# Design review: an antibody Fv against the Seizure 6-like protein CUB domain

Target, the CUB domain of human Seizure 6-like protein: CGGELSAVAGVVLSPNWPEPYVEGEDCIWKIHVGEEKRIFLDIQFLNLSNSDILTIYDGDEVMPHILGQYLGNSGPQKLYSSTPDLTIQFHSDPAGLIFGKGQGFIMNYIEV

Starting Fv, numbered sequentially along each chain: VH: QITLKESGPTLVKPTQTLTLTCTFSGFSYSIDQVDASWIRQPPGKALEWLASIYYNDGKYYNPSLKSRLTVTKDTSKNQVVLTMTNMDPVDTATYYCARMALMRFDYWGQGTLVTVSS VL: DIQMTQSPSSLSTSVGDRVTITCRASQDIRKRLAWYQQKPGKAPKLLIYDASKLYSGVASRFSGSGSGTDFTFTISSLQPEDVATYFCQQYYSRLYTFGQGTKLEIK

Predicted starting complex, target first:
């Protein structure tokens, strides 16, 4: 899971989608678009266990700034970057007691 | 650049409650957009993570100390606040606050030494 | 809790020597491990993240390797300014834990 994305549009799915994700995942997606462009991120579906966290960073790994951070049952979200870079981290905690499963997430991005 | 500064009492008596504040400053920075942690280091000993508070107001505590710890944000003062109850001489340590990015501690305050003694 | 066991606890070597410090996790932490340098009276400074990646502004003589449970931190040629205590830290779990540290001195 994770990887680098440079297309003008794309889809980011939780691991195992459409099946539920498992514990101990640590996925990092790095989106880079044109230097004069920005990133629109549309989180169309988001259902996480309370032990698990999705963080959306404005920027790359060097100086990230949090745009959004989600755990548990969060609804759809729409986010805009202020830079040509967006970093997405999904972490499902391996040490937590997880009795309910989160279904995962679907996100779309587009260069704007 | 981001600057973190710990403040609070340097001497606390046993059984008292310790309250420490971490003040964030620099750039156009908002504490609501920060993941932060408190870590302590007894003199000459290892670092021990105490608590984390996340952008989404999630809170996580070291299980061995959970009953004694509370972490909160004060957005009006751009501060993260740690409260630790029932202090004991073994809690004598330098207390650090740190910013987290991608779950690592990339910016640290200089720390404040808290001594617990009669 | 994921326990981090660091070895050796102290080390005394000469300028120019290669230094190796190891860190062992009590369970598989993938590559979610960082190395910090802490000089006396100072806060820790991040050197290595994701087991092997050099943090911005860190000298190239520092390096890291490993995955799973066994990790190694190396200084290729010890310099006088490298006298410090070095710590590993896992961040595979949000219940963060640190190694006990390795105090590095020059003979």
């Amino acid at each position: 899971c994770g990887g680098e994305l440079s297309a003008v549009a794309g889809v980011v799915l939780s691991p195992n989608w459409p099946e539920p994700y498992v514990e101990g995942e640590d996925c990092i997606w790095k989106i880079h678009v044109g230097e004069e462009k920005r990133i629109f991120l549309d989180i169309q579906f988001l259902n996480l266990s309370n032990s698990d966290i999705l963080t959306i960073y404005d920027g790359d790994e060097v100086m990230p700034h949090i745009l959004g951070q989600y755990l548990g049952n969060s609804g759809p979200q729409k986010l805009y970057s202020s830079t040509p870079d967006l970093t997405i981290q999904f972490h499902s905690d391996p040490a937590g007691l997880i009795f309910g499963k989160g279904q995962g997430f679907i996100m779309n991005y587009i260069e704007v | 650049q981001i600057t973190l500064k710990e403040s609070g009492p340097t001497l606390v008596k046993p059984t008292q409650t310790l309250t420490l504040t971490c003040t964030f400053s620099g750039f156009s920075y908002s504490i609501d957009q920060v993941d932060a942690s408190w870590i302590r280091q007894p003199p000459g000993k290892a670092l021990e993570w105490l608590a984390s508070i996340y952008y989404n107001d999630g809170k996580y505590y070291n299980p061995s100390l959970k009953s004694r710890l509370t972490v909160t944000k004060d957005t009006s003062k751009n501060q993260v606040v740690l409260t630790m109850t029932n202090m004991d001489p073994v809690d004598t340590a330098t207390y650090y606050c740190a910013r987290m990015a991608l779950m690592r501690f990339d910016y640290w305050g200089q720390g404040t030494l808290v001594t617990v003694s009669s | 809790d994921i326990q981090m066991t660091q070895s050796p606890s102290s080390l005394s070597t000469s300028v120019g020597d290669r230094v190796t410090i190891t860190c062992r996790a009590s369970q598989d932490i993938r590559k979610r491990l960082a190395w910090y340098q802490q000089k006396p009276g100072k806060a820790p400074k991040l050197l290595i993240y994701d087991a092997s990646k050099l943090y911005s502004g860190v000298a190239s003589r520092f390096s890291g390797s490993g995955s799973g449970t066994d990790f190694t931190f190396t200084i290729s040629s010890l310099q006088p300014e490298d006298v410090a205590t070095y710590f590993c830290q896992q961040y595979y779990s949000r219940l963060y834990t640190f190694g006990q540290g390795t105090k590095l001195e020059i003979k």

All structures and binding effects here are computed estimates that await confirmation by experiment.

## 1. VH Q33G+V34M

Both residues sit in CDR-H1, where Q33 grazes target H65 and I66, and V34 just reaches I66. The pair is predicted to be neutral, so the starting Fv remains the working design. VH G33 forms a backbone-to-backbone hydrogen bond with target I66, while VH M34 stays peripheral. Two VL hydrogen bonds disappear, possibly offsetting the gain.

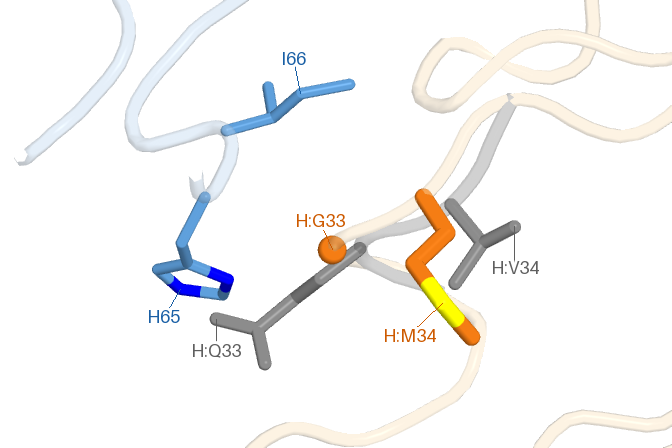
VH Q33G+V34M beside target H65 and I66, with old side chains gray, new ones orange and target residues blue. These views use one predicted model apiece and draw its polar contacts as dashes; a bond that most other predictions lack is treated as absent in the text.

## 2. VH N56Q + VL R94G

VH N56, in CDR-H2, rests against target Q69 and L71 and hydrogen-bonds to Q69 through its backbone. VL R94, in CDR-L3, lies against target I53 and H91 and bonds to the S51 backbone. Predicted affinity is far lower, and both swaps are dropped. The Fv cannot be placed reliably, so neither the new contacts nor the responsible swap can be identified.

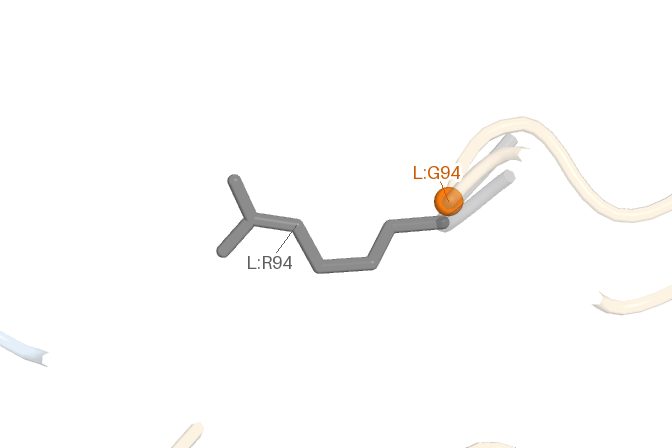
VL R94G, with the old binder overlaid on the new pose and no target residue near enough to draw.

## 3. VL R32Y+R94Y

Tyrosines replace CDR-L1 R32, which forms a salt bridge with target D26, and CDR-L3 R94, which meets target S51, I53 and H91. This candidate is predicted to be strongly deleterious and is set aside. No dependable binding geometry emerges. Losing the salt bridge is one plausible cause, though this and the previous candidate also share the loss of VL R94.

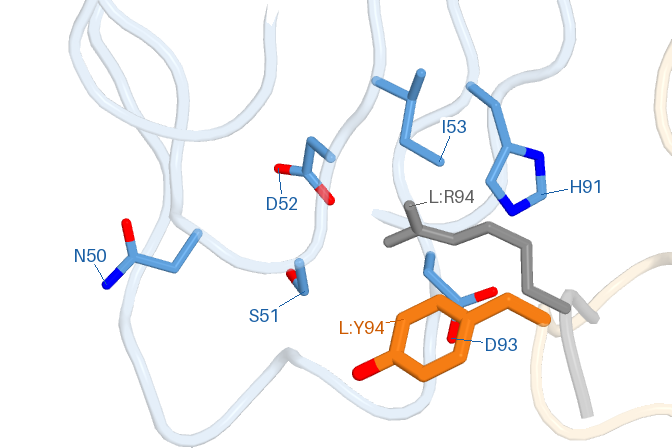
VL R94Y near target S51, I53, H91 and D93.

## 4. VH Y55F

In CDR-H2, Y55 covers target I66, G68 and Q69, bonding to the L67 backbone through its hydroxyl and to Q69 through its own backbone. Removing the hydroxyl is predicted to be harmless, and the working design stands. Phenylalanine loses the L67 bond but keeps the packing and the Q69 bond, suggesting that the hydroxyl adds little.

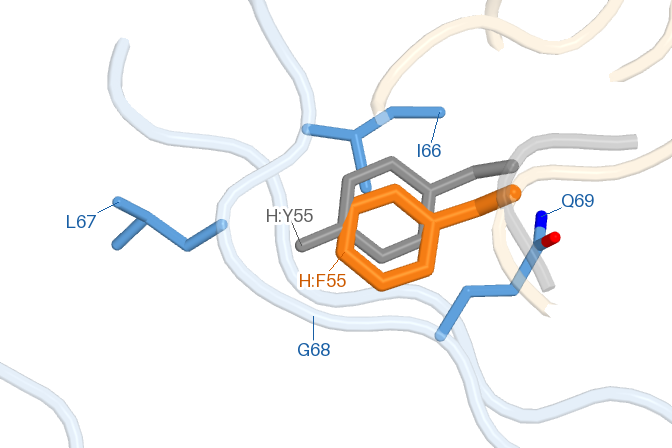
VH Y55F against target I66, L67, G68 and Q69.

## 5. VH L102I

L102 of CDR-H3 nestles against target Y57, E61 and Q89, with its backbone hydrogen-bonded to Y57. With isoleucine, predicted affinity is lower, so leucine stays. The backbone bond survives, but contact with target Q89 is lost. Branching closer to the backbone may fit this site less well.

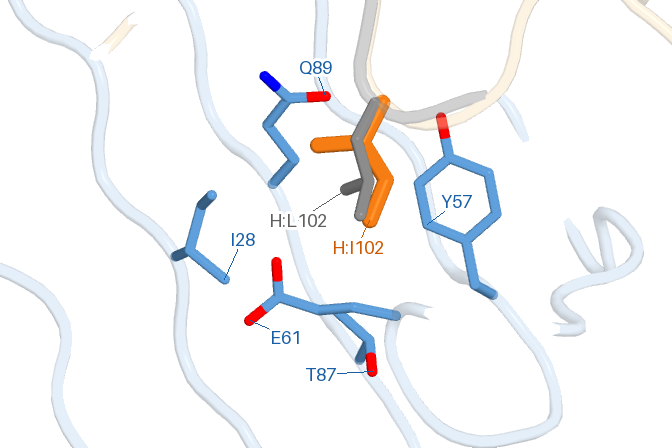
VH L102I among target I28, Y57, E61, T87 and Q89.

## 6. VH Y55E

An acidic side chain replaces the ring lying over target I66, G68 and Q69. The swap is predicted to be neutral and is not adopted. Glutamate gives up the contacts with target L67 and G68 but still meets I66 and Q69, and the backbone bond holds. An aromatic ring appears dispensable here.

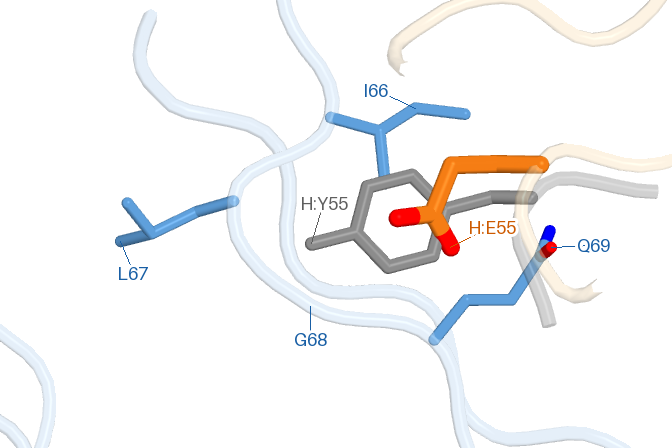
VH Y55E alongside target I66 through Q69.

## 7. VH V34I+Y54Q

V34 in CDR-H1 skims target I66, while Y54 in CDR-H2 leans on target I53 and Q69. Predicted affinity is essentially unchanged, and neither swap is kept. Both new residues make only glancing contact. Elsewhere, VH Y29 picks up target M63 and VH M103 picks up target Q89, which may compensate for the missing ring.

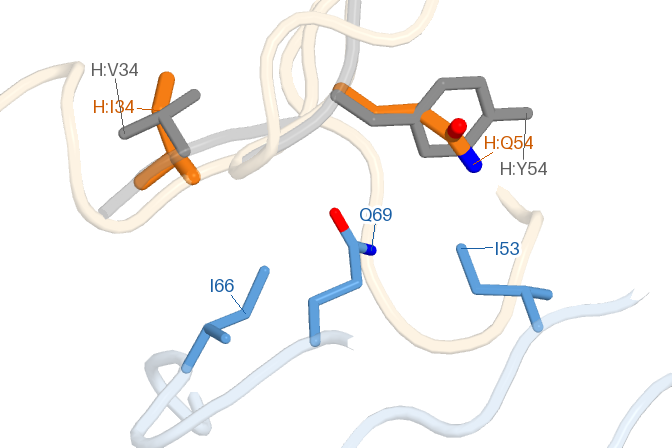
VH V34I+Y54Q with target I53, I66 and Q69.

## 8. VH N56A

This swap removes the amide from the CDR-H2 residue lying against target Q69 and L71. It is predicted to be beneficial and enters the working design. Alanine preserves both contacts and the backbone bond to Q69, while VH Y29 gains a bond to target H65 and VL S56 reaches target V62. A methyl group may suit the nonpolar L71 surface better than an amide that must shed water.

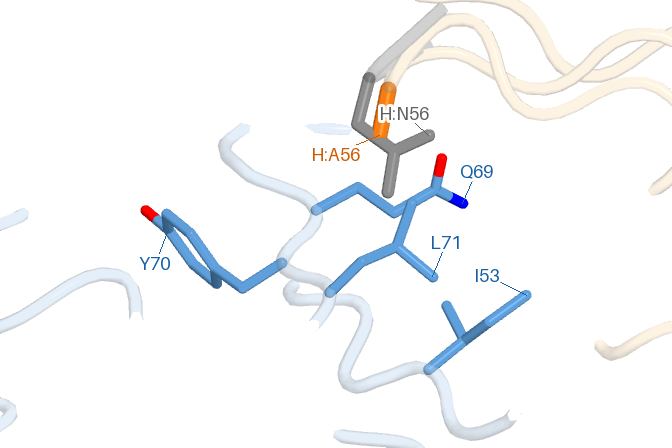
VH N56A near target I53, Q69, Y70 and L71.

## 9. VH Y55F + VL Y96L

VH Y55 lies along target I66 through Q69, whereas VL Y96, in CDR-L3, has no lasting contact. Together the swaps are predicted to be harmless, and the working design is unchanged. VH F55 keeps the packing without the bond to target L67. VL L96 also stays clear of the target, which probably explains why it is tolerated.

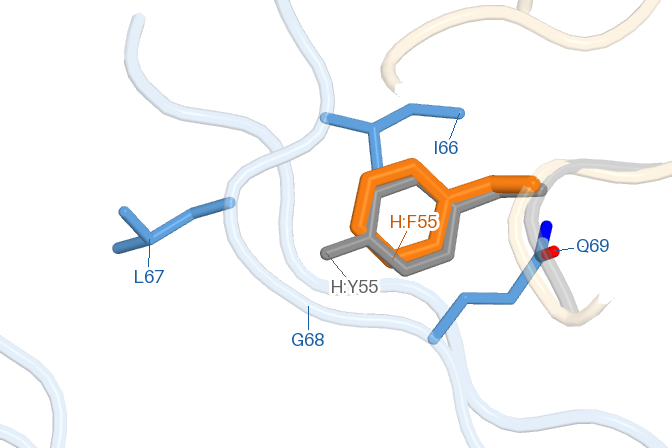
VH Y55F beside target I66, L67, G68 and Q69.

## 10. VH Q33N+Y55R

VH Q33 brushes target I66, and VH Y55 covers target I66, G68 and Q69 while bonding to L67 and Q69. The combination is predicted to be very harmful and is discarded. Its modelled placement is too uncertain to yield contacts. A long, positive side chain may be unsuitable at VH 55, but its effect cannot be separated from that of Q33N.

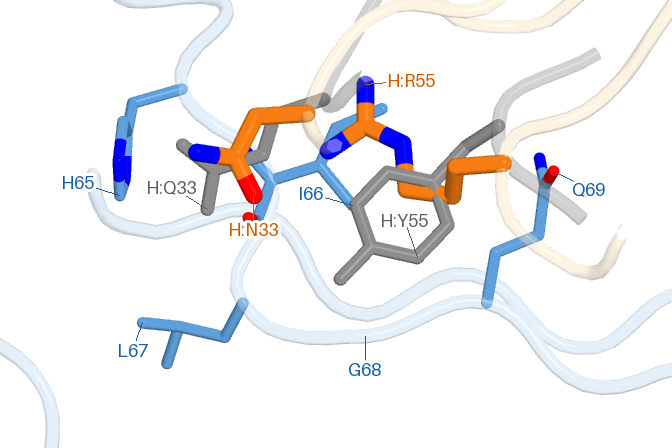
VH Q33N+Y55R with target H65 through Q69.

## 11. VH Y55F

The hydroxyl that bonds to the target L67 backbone is removed on its own, now with VH A56 next door. Predicted affinity holds steady, and tyrosine stays. The ring still covers target I66, G68 and Q69, and the backbone bond persists, again implying that the L67 bond is expendable.

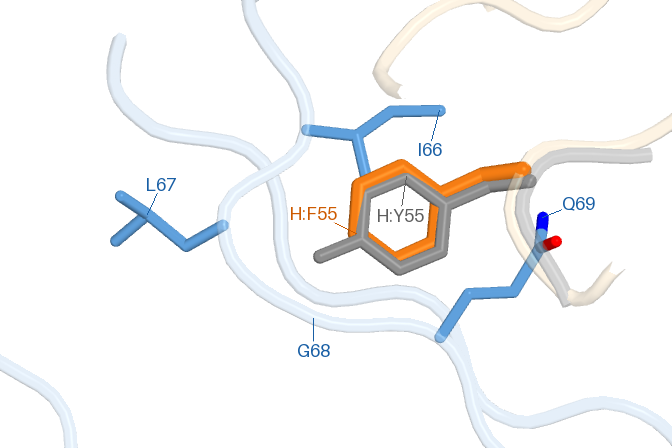
VH Y55F over target I66 through Q69.

## 12. VH L102I+M103G

In the working design, CDR-H3 L102 contacts target Y57, E61, T87 and Q89, and its neighbor M103 rests on target Q89 and H91. Predicted affinity is much lower, and the pair is rejected. VH I102 trades target T87 for I28, while VH G103 makes no sustained contact. Lost packing and a more flexible loop could both contribute.

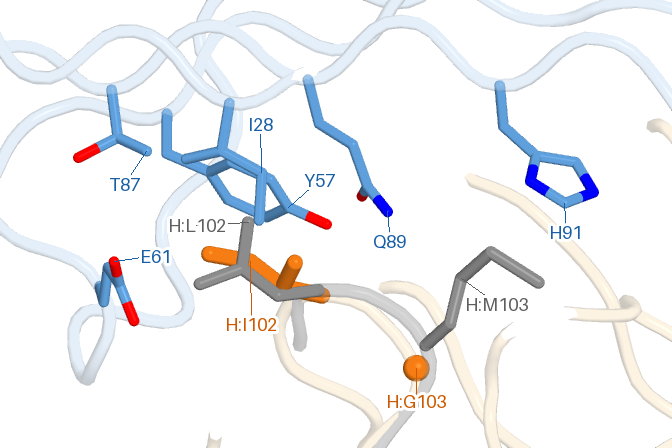
VH L102I+M103G among target I28, Y57, E61, T87, Q89 and H91.

## 13. VH D106L

D106, near the end of CDR-H3, only grazes target V62. Leucine is predicted to be neutral here and is not carried forward. Its contact with V62 is equally faint, so the position is probably too peripheral to reward a hydrophobic side chain. A salt bridge appears between VH R104 and target E61 without a net predicted gain.

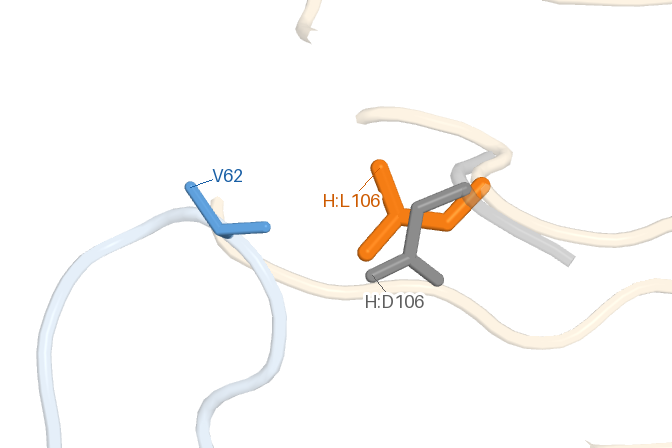
VH D106L near target V62.

## 14. VH L102I

Isoleucine alone replaces the leucine that meets target Y57, E61, T87 and Q89. The swap is predicted to be deleterious and is dropped. Target Q89 stays in contact this time, while T87 gives way to I28, so side-chain shape seems a likelier cause than any one lost contact. The penalty is smaller than in candidate 12, implying that VH M103G adds its own cost there.

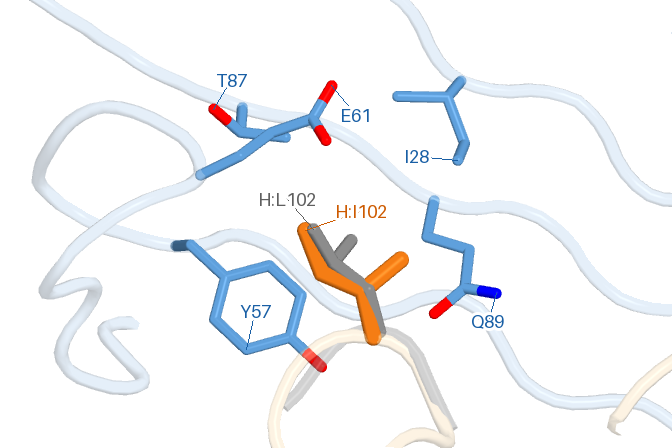
VH L102I facing target I28, Y57, E61, T87 and Q89.

## 15. VH L102Y

The same leucine, seated against target Y57, E61, T87 and Q89, becomes a larger aromatic residue. This is predicted to be harmless, and the working design keeps leucine. Tyrosine retains the backbone bond to target Y57 and exchanges Q89 for P64. The site apparently has room for bulk, which points to branching at the beta carbon as isoleucine's problem.

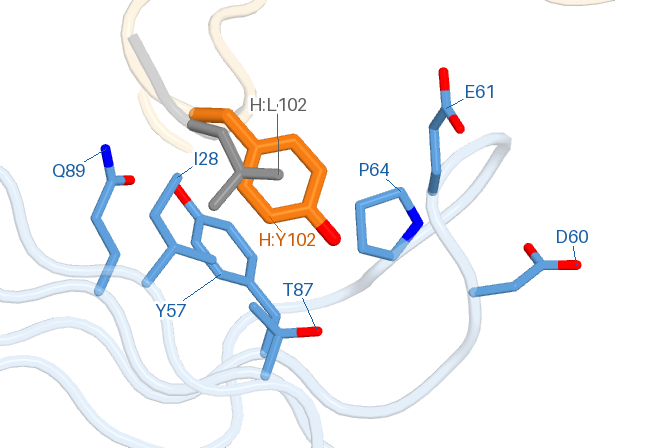
VH L102Y among target Y57, E61, P64, T87 and Q89.

## 16. VH Y55F+G58A

Within CDR-H2, Y55 lies along target I66 through Q69, and G58 has no persistent contact. Predicted affinity is higher, and both swaps join the working design. VH A58 now meets target L71, taking over from VH A56, while VH F55 keeps the ring's packing. Because Y55F alone is predicted to be neutral on this background in candidate 11, the gain points to G58A. Its methyl group may both cover L71 and steady the loop.

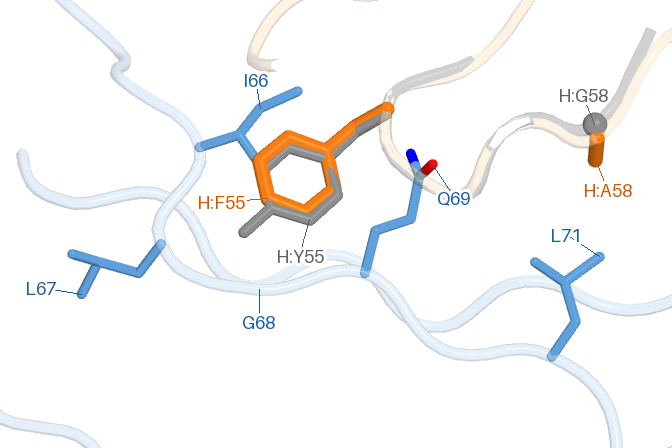
VH Y55F+G58A with target I66 through Q69 and L71.

## 17. VH F55Y+Y60F

VH F55, over target I66, G68 and Q69, regains its hydroxyl. CDR-H2 Y60, which skims target N50, I53 and L71, loses its own. The pair is predicted to be helpful and is carried forward. VH Y55 does not recover the bond to target L67, and VH F60 only brushes I53, so local contacts do not explain the gain. Farther away, VL S93 and R94 gain hydrogen bonds to target D93, and S93 meets target P94, perhaps reflecting a small shift of the Fv. Earlier results at VH 55 make Y60F the likelier contributor, but it is not tested alone.

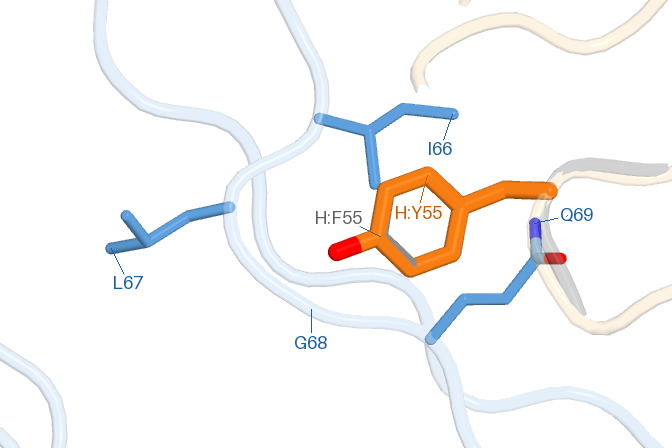
VH F55Y against target I66, L67, G68 and Q69.

## 18. VH Q33E+Y55F

VH Q33 lightly touches target I66, and VH Y55 covers target I66, G68 and Q69. Predicted affinity is about the same, so neither swap is retained. VH E33 forms a hydrogen bond with target H65, and VH F55 reproduces the tyrosine's contacts. A bond at the rim of the interface may gain little over bonding to water.

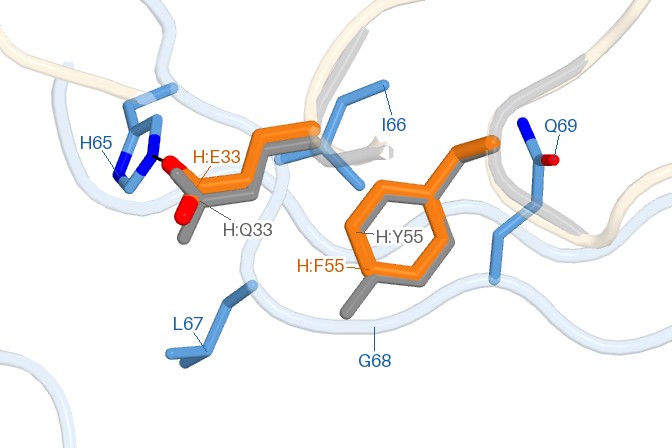
VH Q33E+Y55F beside target H65 through Q69.

## The final design

Candidate 17 is the best overall. It carries VH N56A+G58A+Y60F with VL unchanged, and its modelled interface is confident. Its predicted affinity is far higher than that of the starting Fv.

Final sequence: VH: QITLKESGPTLVKPTQTLTLTCTFSGFSYSIDQVDASWIRQPPGKALEWLASIYYADAKFYNPSLKSRLTVTKDTSKNQVVLTMTNMDPVDTATYYCARMALMRFDYWGQGTLVTVSS VL: DIQMTQSPSSLSTSVGDRVTITCRASQDIRKRLAWYQQKPGKAPKLLIYDASKLYSGVASRFSGSGSGTDFTFTISSLQPEDVATYFCQQYYSRLYTFGQGTKLEIK

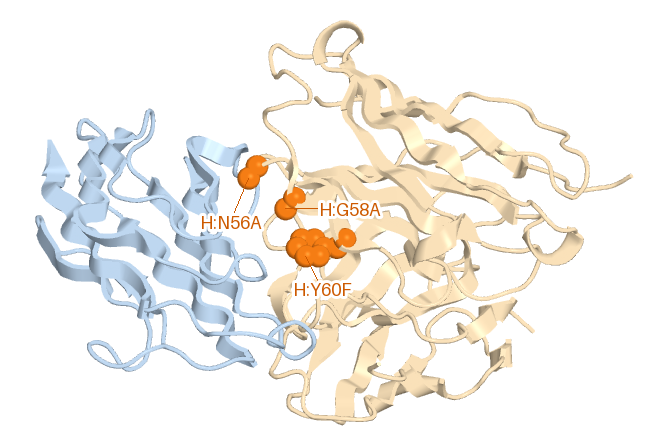
The final complex, with the target pale blue, the binder pale orange and side chains that differ from the start as orange spheres.

## What this target wants from a binder

Near target Q69 and L71, the predictions favor small nonpolar side chains, namely alanine at VH 56 and 58, with the backbones of VH 55 and 56 bonded to Q69. Phenylalanine at VH 60 is probably favorable too. VH 55 accepts tyrosine, phenylalanine or glutamate.

Across target Y57, E61, T87, Q89 and H91, they favor substantial hydrophobic side chains from CDR-H3: leucine or tyrosine at VH 102 and methionine at VH 103. They also support keeping VL R32 opposite target D26 and VL R94 near target S51 and D93, although these arginines are only replaced in paired swaps. VH D35 on target Q69, VL Y49 on target E61 and VL Y92 on target G24, H91 and P94 also belong to the modelled interface but remain untested.

The predictions argue against isoleucine at VH 102, glycine at VH 103, and the pairs VH Q33N+Y55R, VH N56Q + VL R94G and VL R32Y+R94Y. Candidates with hydrophobic swaps at the peripheral VH 34, VH 106 and VL 96 show no predicted gain.